An exposed strand edge beside a helix poses a mixed chemical problem: a binder must satisfy backbone hydrogen-bonding groups, accommodate charged side chains and cover nonpolar ones, all within a small area. Here that surface belonged to antibiotic biosynthesis monooxygenase, and the binder was a nanobody. All structures and binding outcomes were predicted from models, with nothing measured.

Target sequence: MVKKAIWVMLKAKPGKEAEVEAFLSQGGAMANEEPLTVNWYGVKIAPGMYGVFDTFADEEGRDAHLNGEIAKALMASAPDLFSNEIKIEKMEVLASK

Starting nanobody, numbered sequentially: EVQLLESGGGEVQPGGSLRLSCAASGFTFSDYGMSWYRQAPGKQREWVSTIFTSGLPAYAESVKGRFTISRDNAKNTLYLQMSSLRAEDTAVYYCAKPPDPNVEVFGPGGSDLYWGQGTLVTVKP

Computed backbone of the complex, before any changes:
Amino acid sequence: MVKKAIWVMLKAKPGKEAEVEAFLSQGGAMANEEPLTVNWYGVKIAPGMYGVFDTFADEEGRDAHLNGEIAKALMASAPDLFSNEIKIEKMEVLASK
Amino acid sequence: EVQLLESGGGEVQPGGSLRLSCAASGFTFSDYGMSWYRQAPGKQREWVSTIFTSGLPAYAESVKGRFTISRDNAKNTLYLQMSSLRAEDTAVYYCAKPPDPNVEVFGPGGSDLYWGQGTLVTVKP
């Protein structure tokens, strides 16, 4: 049962949309190697606007993800790919199926 | 009341080093990720570095490998160790705190952050 989540909104720099979508696809593949990350969704919200929603059983799993390779890749890539202030929003899951 | 007080700025020769400090009060320091921003004369503020509550750091590409962010939660203090300083590093440096402990912030922008008064770093040509 998931109890903790993260949301991140990502706005691609003009001309970087394909690279952002590739980055999100790679993030999904990397998430399969994270045993404490229960769900991981890279989503397209609108042209040039994307998000990541991921879920964890507890705070330990969320912290492990934030110290993991996906989070490191996001921070390393952010200056090149994104135009927005990156906010990693930590959440509690109130309901899931 | 949130207070962020930067110190440690000054004049330095190219290639030199400085260590900036930000003394924080008015909030539970260890619950927040903390950032450094800088503003050169006539330019917009730019993000320099963030250290998350986990201790994980992030850096702007322009300072990566030269600057090290750290924190001491027992002293409620944020640090920026700057080395290999260049003329383009001349700016007022600001300590910044997000409004909500559930949010880690990095990268460009910063409109919703609480700011200190800043400390001037001048790298002489």

In the starting model, the binder's CDR3 ran along the target strand, with Asn102, Glu104 and Phe106 pairing their backbones with target Lys90, Ile88 and Ile86, respectively. From CDR2, Phe52, Leu56 and Ala58 gathered around Met75 on the target helix. Each design was made from, and compared with, the best so far, called the baseline.

With F106Y, predicted affinity fell. Binder Phe106 had nestled among target Leu74, Met75, Ala78, Ile86 and Ile88. The variant could not be placed reliably, but a hydroxyl was plausibly costly to bury among these nonpolar groups.

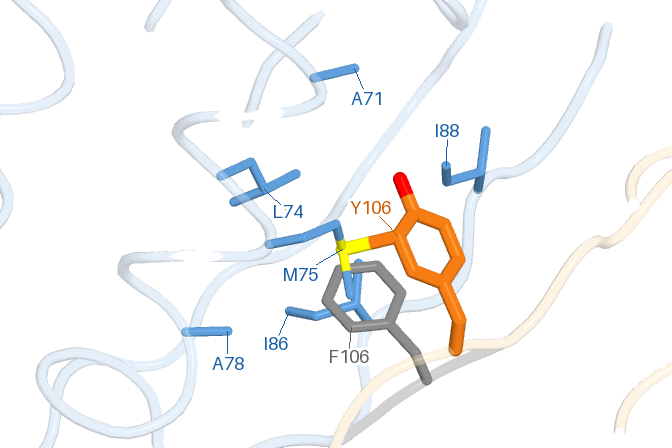
F106Y near target Met75, Ala78 and Ile88, with the old side chain gray, the new one orange and target residues blue. In every panel, a dashed line is a polar contact in that particular model; the text counts only contacts that most of the models share.

P108R/S111W/L113T lowered predicted affinity sharply. In CDR3, Pro108 had rested against target Asn84 and bonded to the Glu85 backbone, while Ser111 only grazed the target and Leu113 made no lasting contact. No dependable binding geometry emerged, and the swaps could not be judged separately.

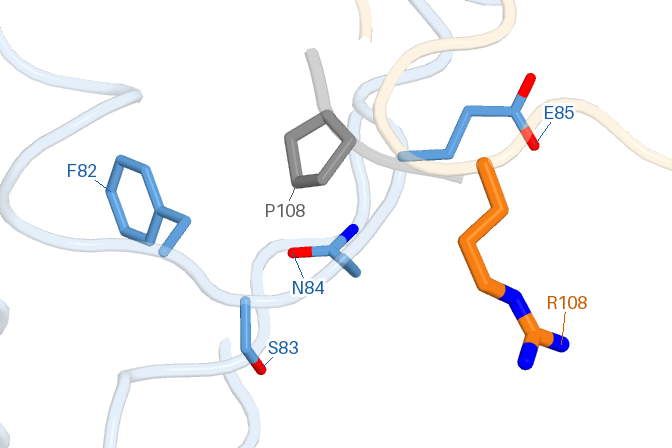
P108R, laid onto the earlier pose, beside target Asn84 and Glu85.

E104Y/V105W/F106Y also brought a large fall in predicted affinity. These aromatic swaps removed the charge that paired binder Glu104 with target Lys90, enlarged the residue against target Glu85 and repeated the unfavorable Tyr106. Any of these might have contributed, since the new arrangement was uncertain.

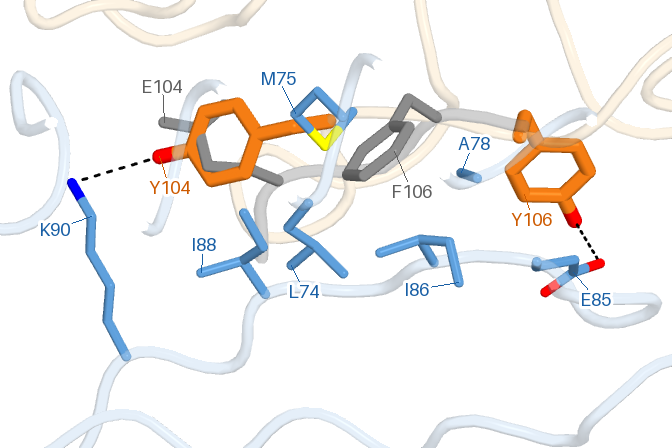
F106Y and E104Y with target Met75, Ile88 and Lys90.

V105R left predicted affinity about unchanged. Where valine had simply touched target Glu85, arginine formed a salt bridge, but it also approached the positive target Lys87, which lost its bridge to binder Asp112. Gains and losses apparently cancelled, and valine stayed.

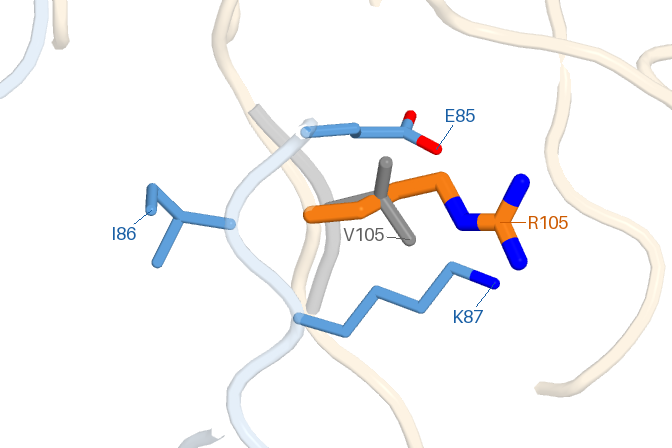
V105R beside target Glu85 and Lys87.

For V105N/F106V/D112Q, predicted affinity dropped steeply. The design shrank the binder's nonpolar contact at position 106, made position 105 polar and removed the charged partner of target Lys87. Losing the ring was a plausible cause, though there was no trustworthy complex to check.

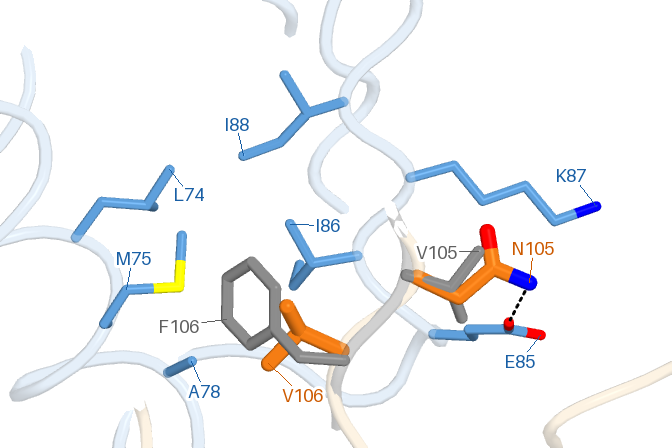
F106V and V105N with target Met75, Glu85 and Ile88.

P108G raised predicted affinity and became the baseline. Glycine gave up proline's packing on target Asn84 and its backbone bond to Glu85, while binder Ser111 gained a backbone hydrogen bond to that glutamate. Glycine permits backbone angles that proline forbids, so the loop may have settled more comfortably.

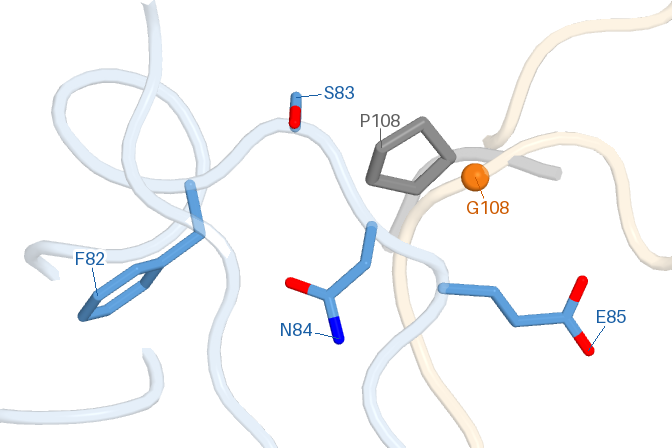
P108G beside target Asn84 and Glu85.

After A58R/N102T, predicted affinity fell. Binder Thr102 preserved the backbone pairing with target Lys90, and Arg58 reached the backbone of target Leu66. However, binder Ser54 lost its hydrogen bond to Asn67, and Leu56 left Lys72 and Met75 of the target, suggesting that one new bond came at the price of unsettling CDR2.

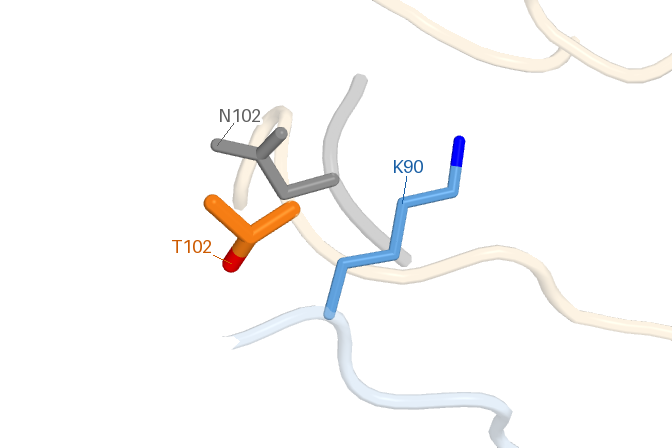
N102T next to target Lys90.

G110A reduced predicted affinity. The added methyl group cost this CDR3 residue its backbone hydrogen bond to target Glu85, and binder Asp112 lost its salt bridge to target Lys87. Although binder Ser111 gained a bond to Glu85, the loop seemed to fit better with glycine here.

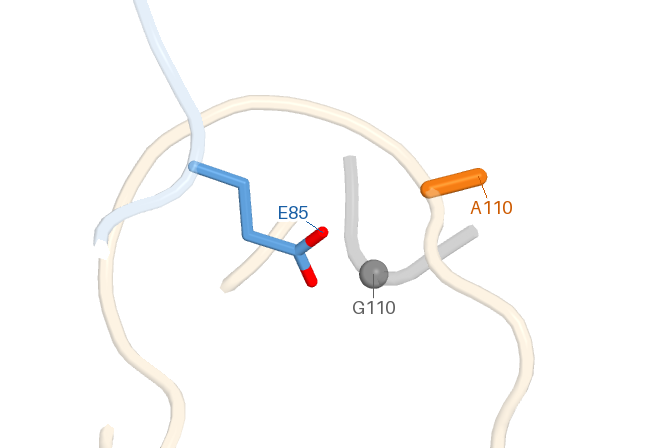
G110A next to target Glu85.

V103T/G109S sent predicted affinity down. Binder Val103 had lain against target Lys87 and Glu89, whereas the similarly shaped but more polar threonine touched only Lys87. Position 109 merely brushed target Glu85 before and after, so reduced packing was a possible explanation, though neither swap was isolated.

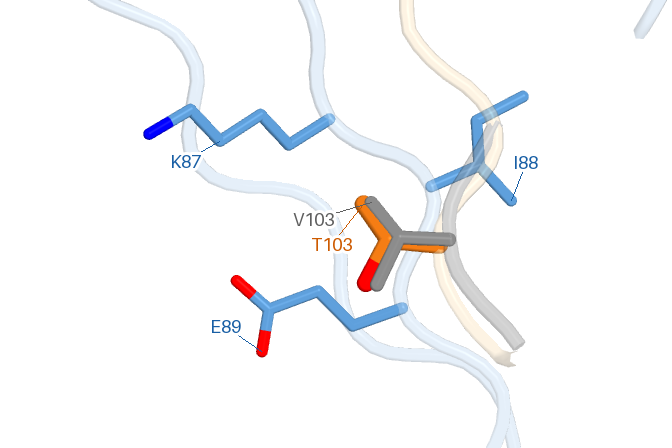
V103T with target Lys87 and Glu89.

Under S54L/G110K, predicted affinity declined. In CDR2, leucine exchanged serine's hydrogen bond to target Asn67 for contact with Asp63. In CDR3, replacing Gly110 again coincided with losing the backbone bond to target Glu85 and the salt bridge to target Lys87, consistent with a preference for glycine.

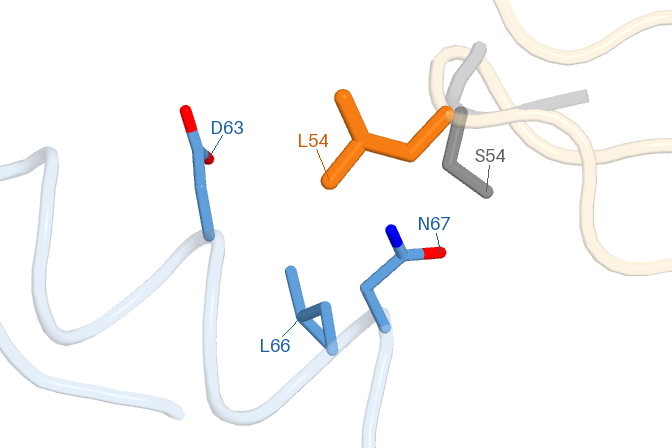
S54L among target Asp63, Leu66 and Asn67.

V105Y lowered predicted affinity as well. Tyrosine leaned on target Lys87 instead of Glu85, with no gain elsewhere. That exchange alone did not explain the decline.

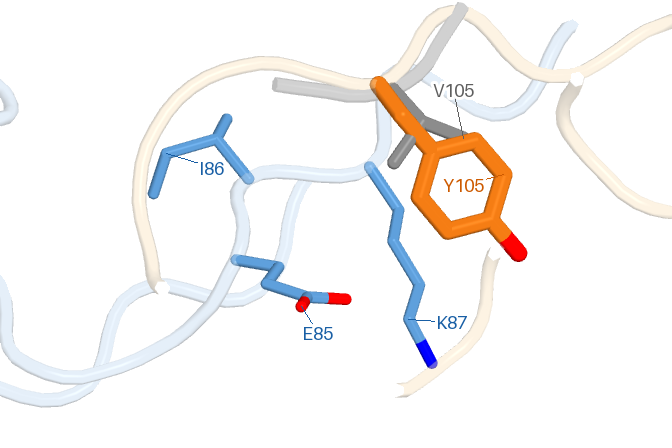
V105Y with target Glu85 and Lys87.

G107K/G108L caused a large fall in predicted affinity. Both CDR3 glycines had only skimmed the target near Glu85, and the variant's placement was unresolved. Losing flexibility at 108, or bringing a charge toward nonpolar target residues at 107, could have been responsible.

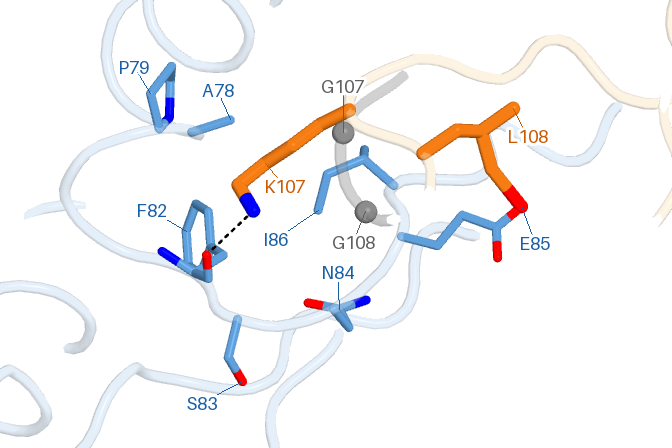
G107K and G108L near target Pro79, Phe82 and Glu85.

With V103T/G107M, predicted affinity rose greatly, and both swaps entered the baseline. Binder Met107 reached target Ala78, Pro79, Phe82 and Ile86, a nonpolar patch that glycine had left unfilled. The binder's Trp47 also met target Pro79, and its Lys64 bonded to the backbone of target Ala76. In exchange, binder Phe106 left target Leu74 and Met75, and Ser54 lost its bond to target Asn67. Because Thr103 again lost contact with target Glu89 and had appeared in an unfavorable design, the flexible, hydrophobic methionine was the likelier source of the gain.

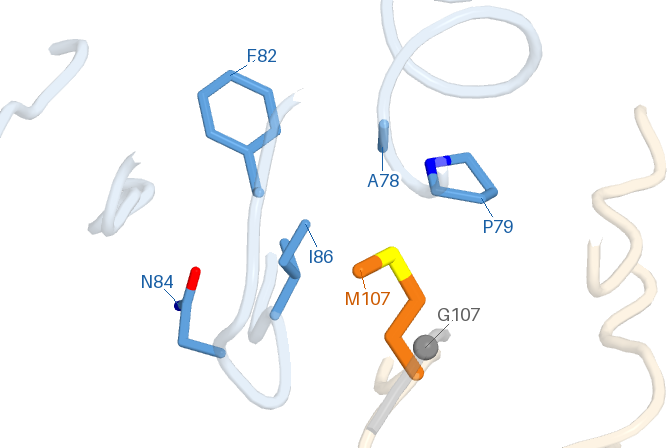
G107M with target Ala78, Pro79, Phe82 and Ile86.

S54Q/E104N/S111Y cut predicted affinity severely. Asparagine could not preserve binder Glu104's salt bridge to target Lys90, and tyrosine put a bulky ring where binder Ser111 had bonded to target Glu85. Ser54 had been only marginally engaged. Without a reliable model of the complex, the cause remained open.

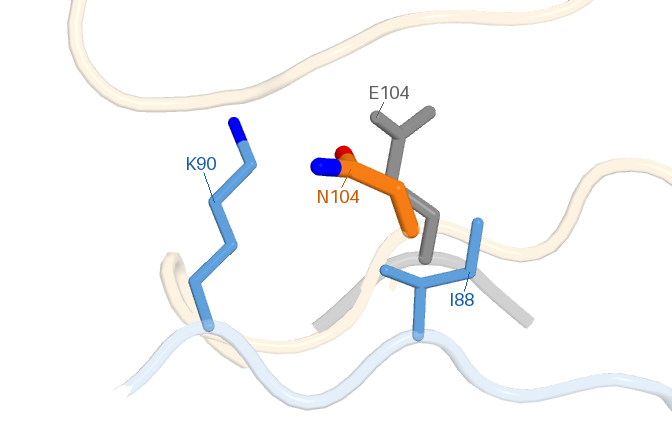
E104N beside target Ile88 and Lys90.

T103I/G109S/D112G increased predicted affinity, and all three swaps were carried forward. Binder Ile103 still lay against target Lys87, Ser109 hardly touched Glu85, and position 112 had no steady partner before or after. Binder Ser111 even lost its bonds to target Glu85. Isoleucine may have better suited the hydrocarbon stem of the lysine, but the contacts offered no clear explanation.

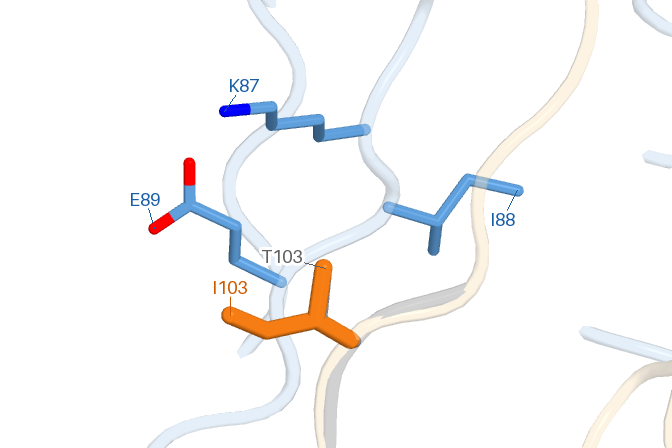
T103I with target Lys87 and Glu89.

After F52I, predicted affinity held roughly steady, and the baseline kept phenylalanine. Isoleucine retained target Met75 but no longer reached Ile88. Nearby, binder Ser54 engaged target Leu66, and Leu56 traded target Met75 for Ala71, so adjustments in CDR2 may have compensated for the smaller side chain.

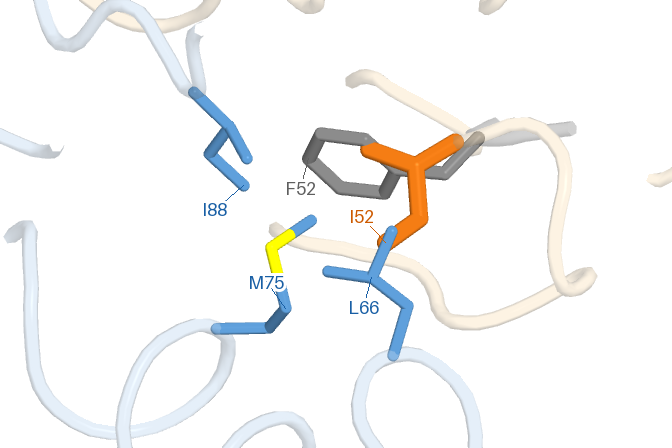
F52I with target Leu66, Met75 and Ile88.

S54G/L56I/F106H made predicted affinity fall steeply. The more polar His106 abandoned target Ala78, Ile86 and Ile88 for Glu85 and Lys87, losing its backbone bond to Ile86. Binder Val105 now paired with target Ile88, suggesting that the loop had slipped along the strand. In CDR2, Gly54 made no stable contact and Ile56 kept only target Asn67, so the damage could not be assigned to histidine alone.

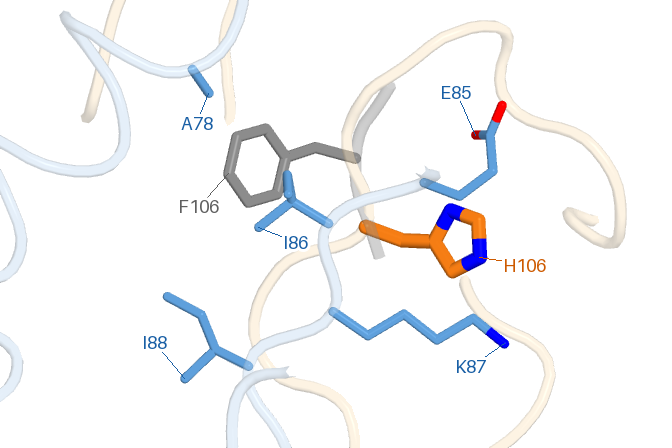
F106H with target Glu85, Ile86, Lys87 and Ile88.

M107W produced a large drop in predicted affinity. Tryptophan kept target Ala78, Pro79 and Phe82, but lost Ile86 and spread onto the polar Ser83, Asn84 and Glu85. Binder Trp47, Phe52 and Leu56 also lost packing, although Phe106 regained some. The rigid ring probably fitted the patch poorly and shifted the rest of the interface.

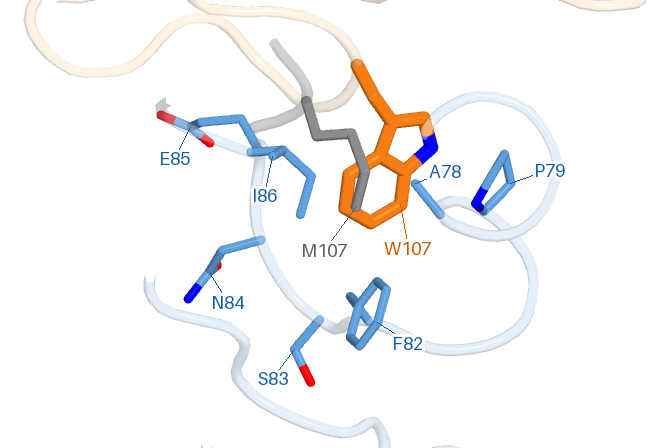
M107W with target Pro79, Phe82, Asn84 and Ile86.

The best design overall therefore carried V103I/G107M/P108G/G109S/D112G relative to the start. Its predicted affinity was far higher, and its interface was modelled with confidence.

Final sequence: EVQLLESGGGEVQPGGSLRLSCAASGFTFSDYGMSWYRQAPGKQREWVSTIFTSGLPAYAESVKGRFTISRDNAKNTLYLQMSSLRAEDTAVYYCAKPPDPNIEVFMGSGSGLYWGQGTLVTVKP

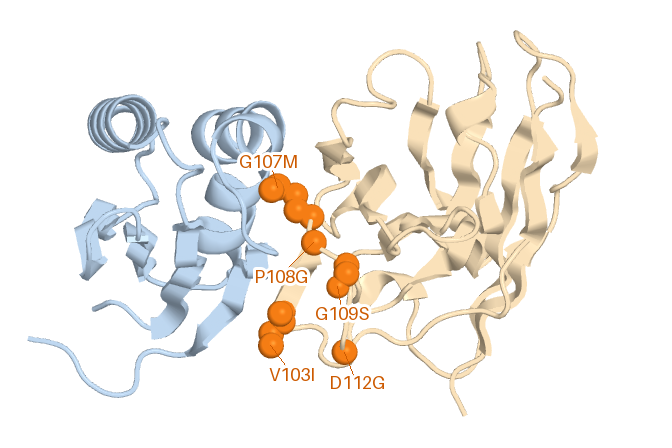
The whole final complex, with the target pale blue, the binder pale orange and side chains that differ from the start as orange spheres.

Taken together, the predictions favored a CDR3 whose backbone at 102, 104 and 106 paired with the target strand, with Glu104 answering the charge of target Lys90. They favored nonpolar side chains of matching shape beside it: Phe106 against target Ala78, Ile86 and Ile88, and flexible Met107 against Ala78, Pro79, Phe82 and Ile86. Aliphatic residues at binder positions 103 and 105, glycines at 108 and 110, and hydrophobic CDR2 residues around target Met75 completed the preferred pattern, with either phenylalanine or isoleucine at 52. The models argued against polar rings at 106, tryptophan at 107, tyrosine at 105 and side chains at 110, and more generally against added bulk that gained a local contact while displacing its neighbors.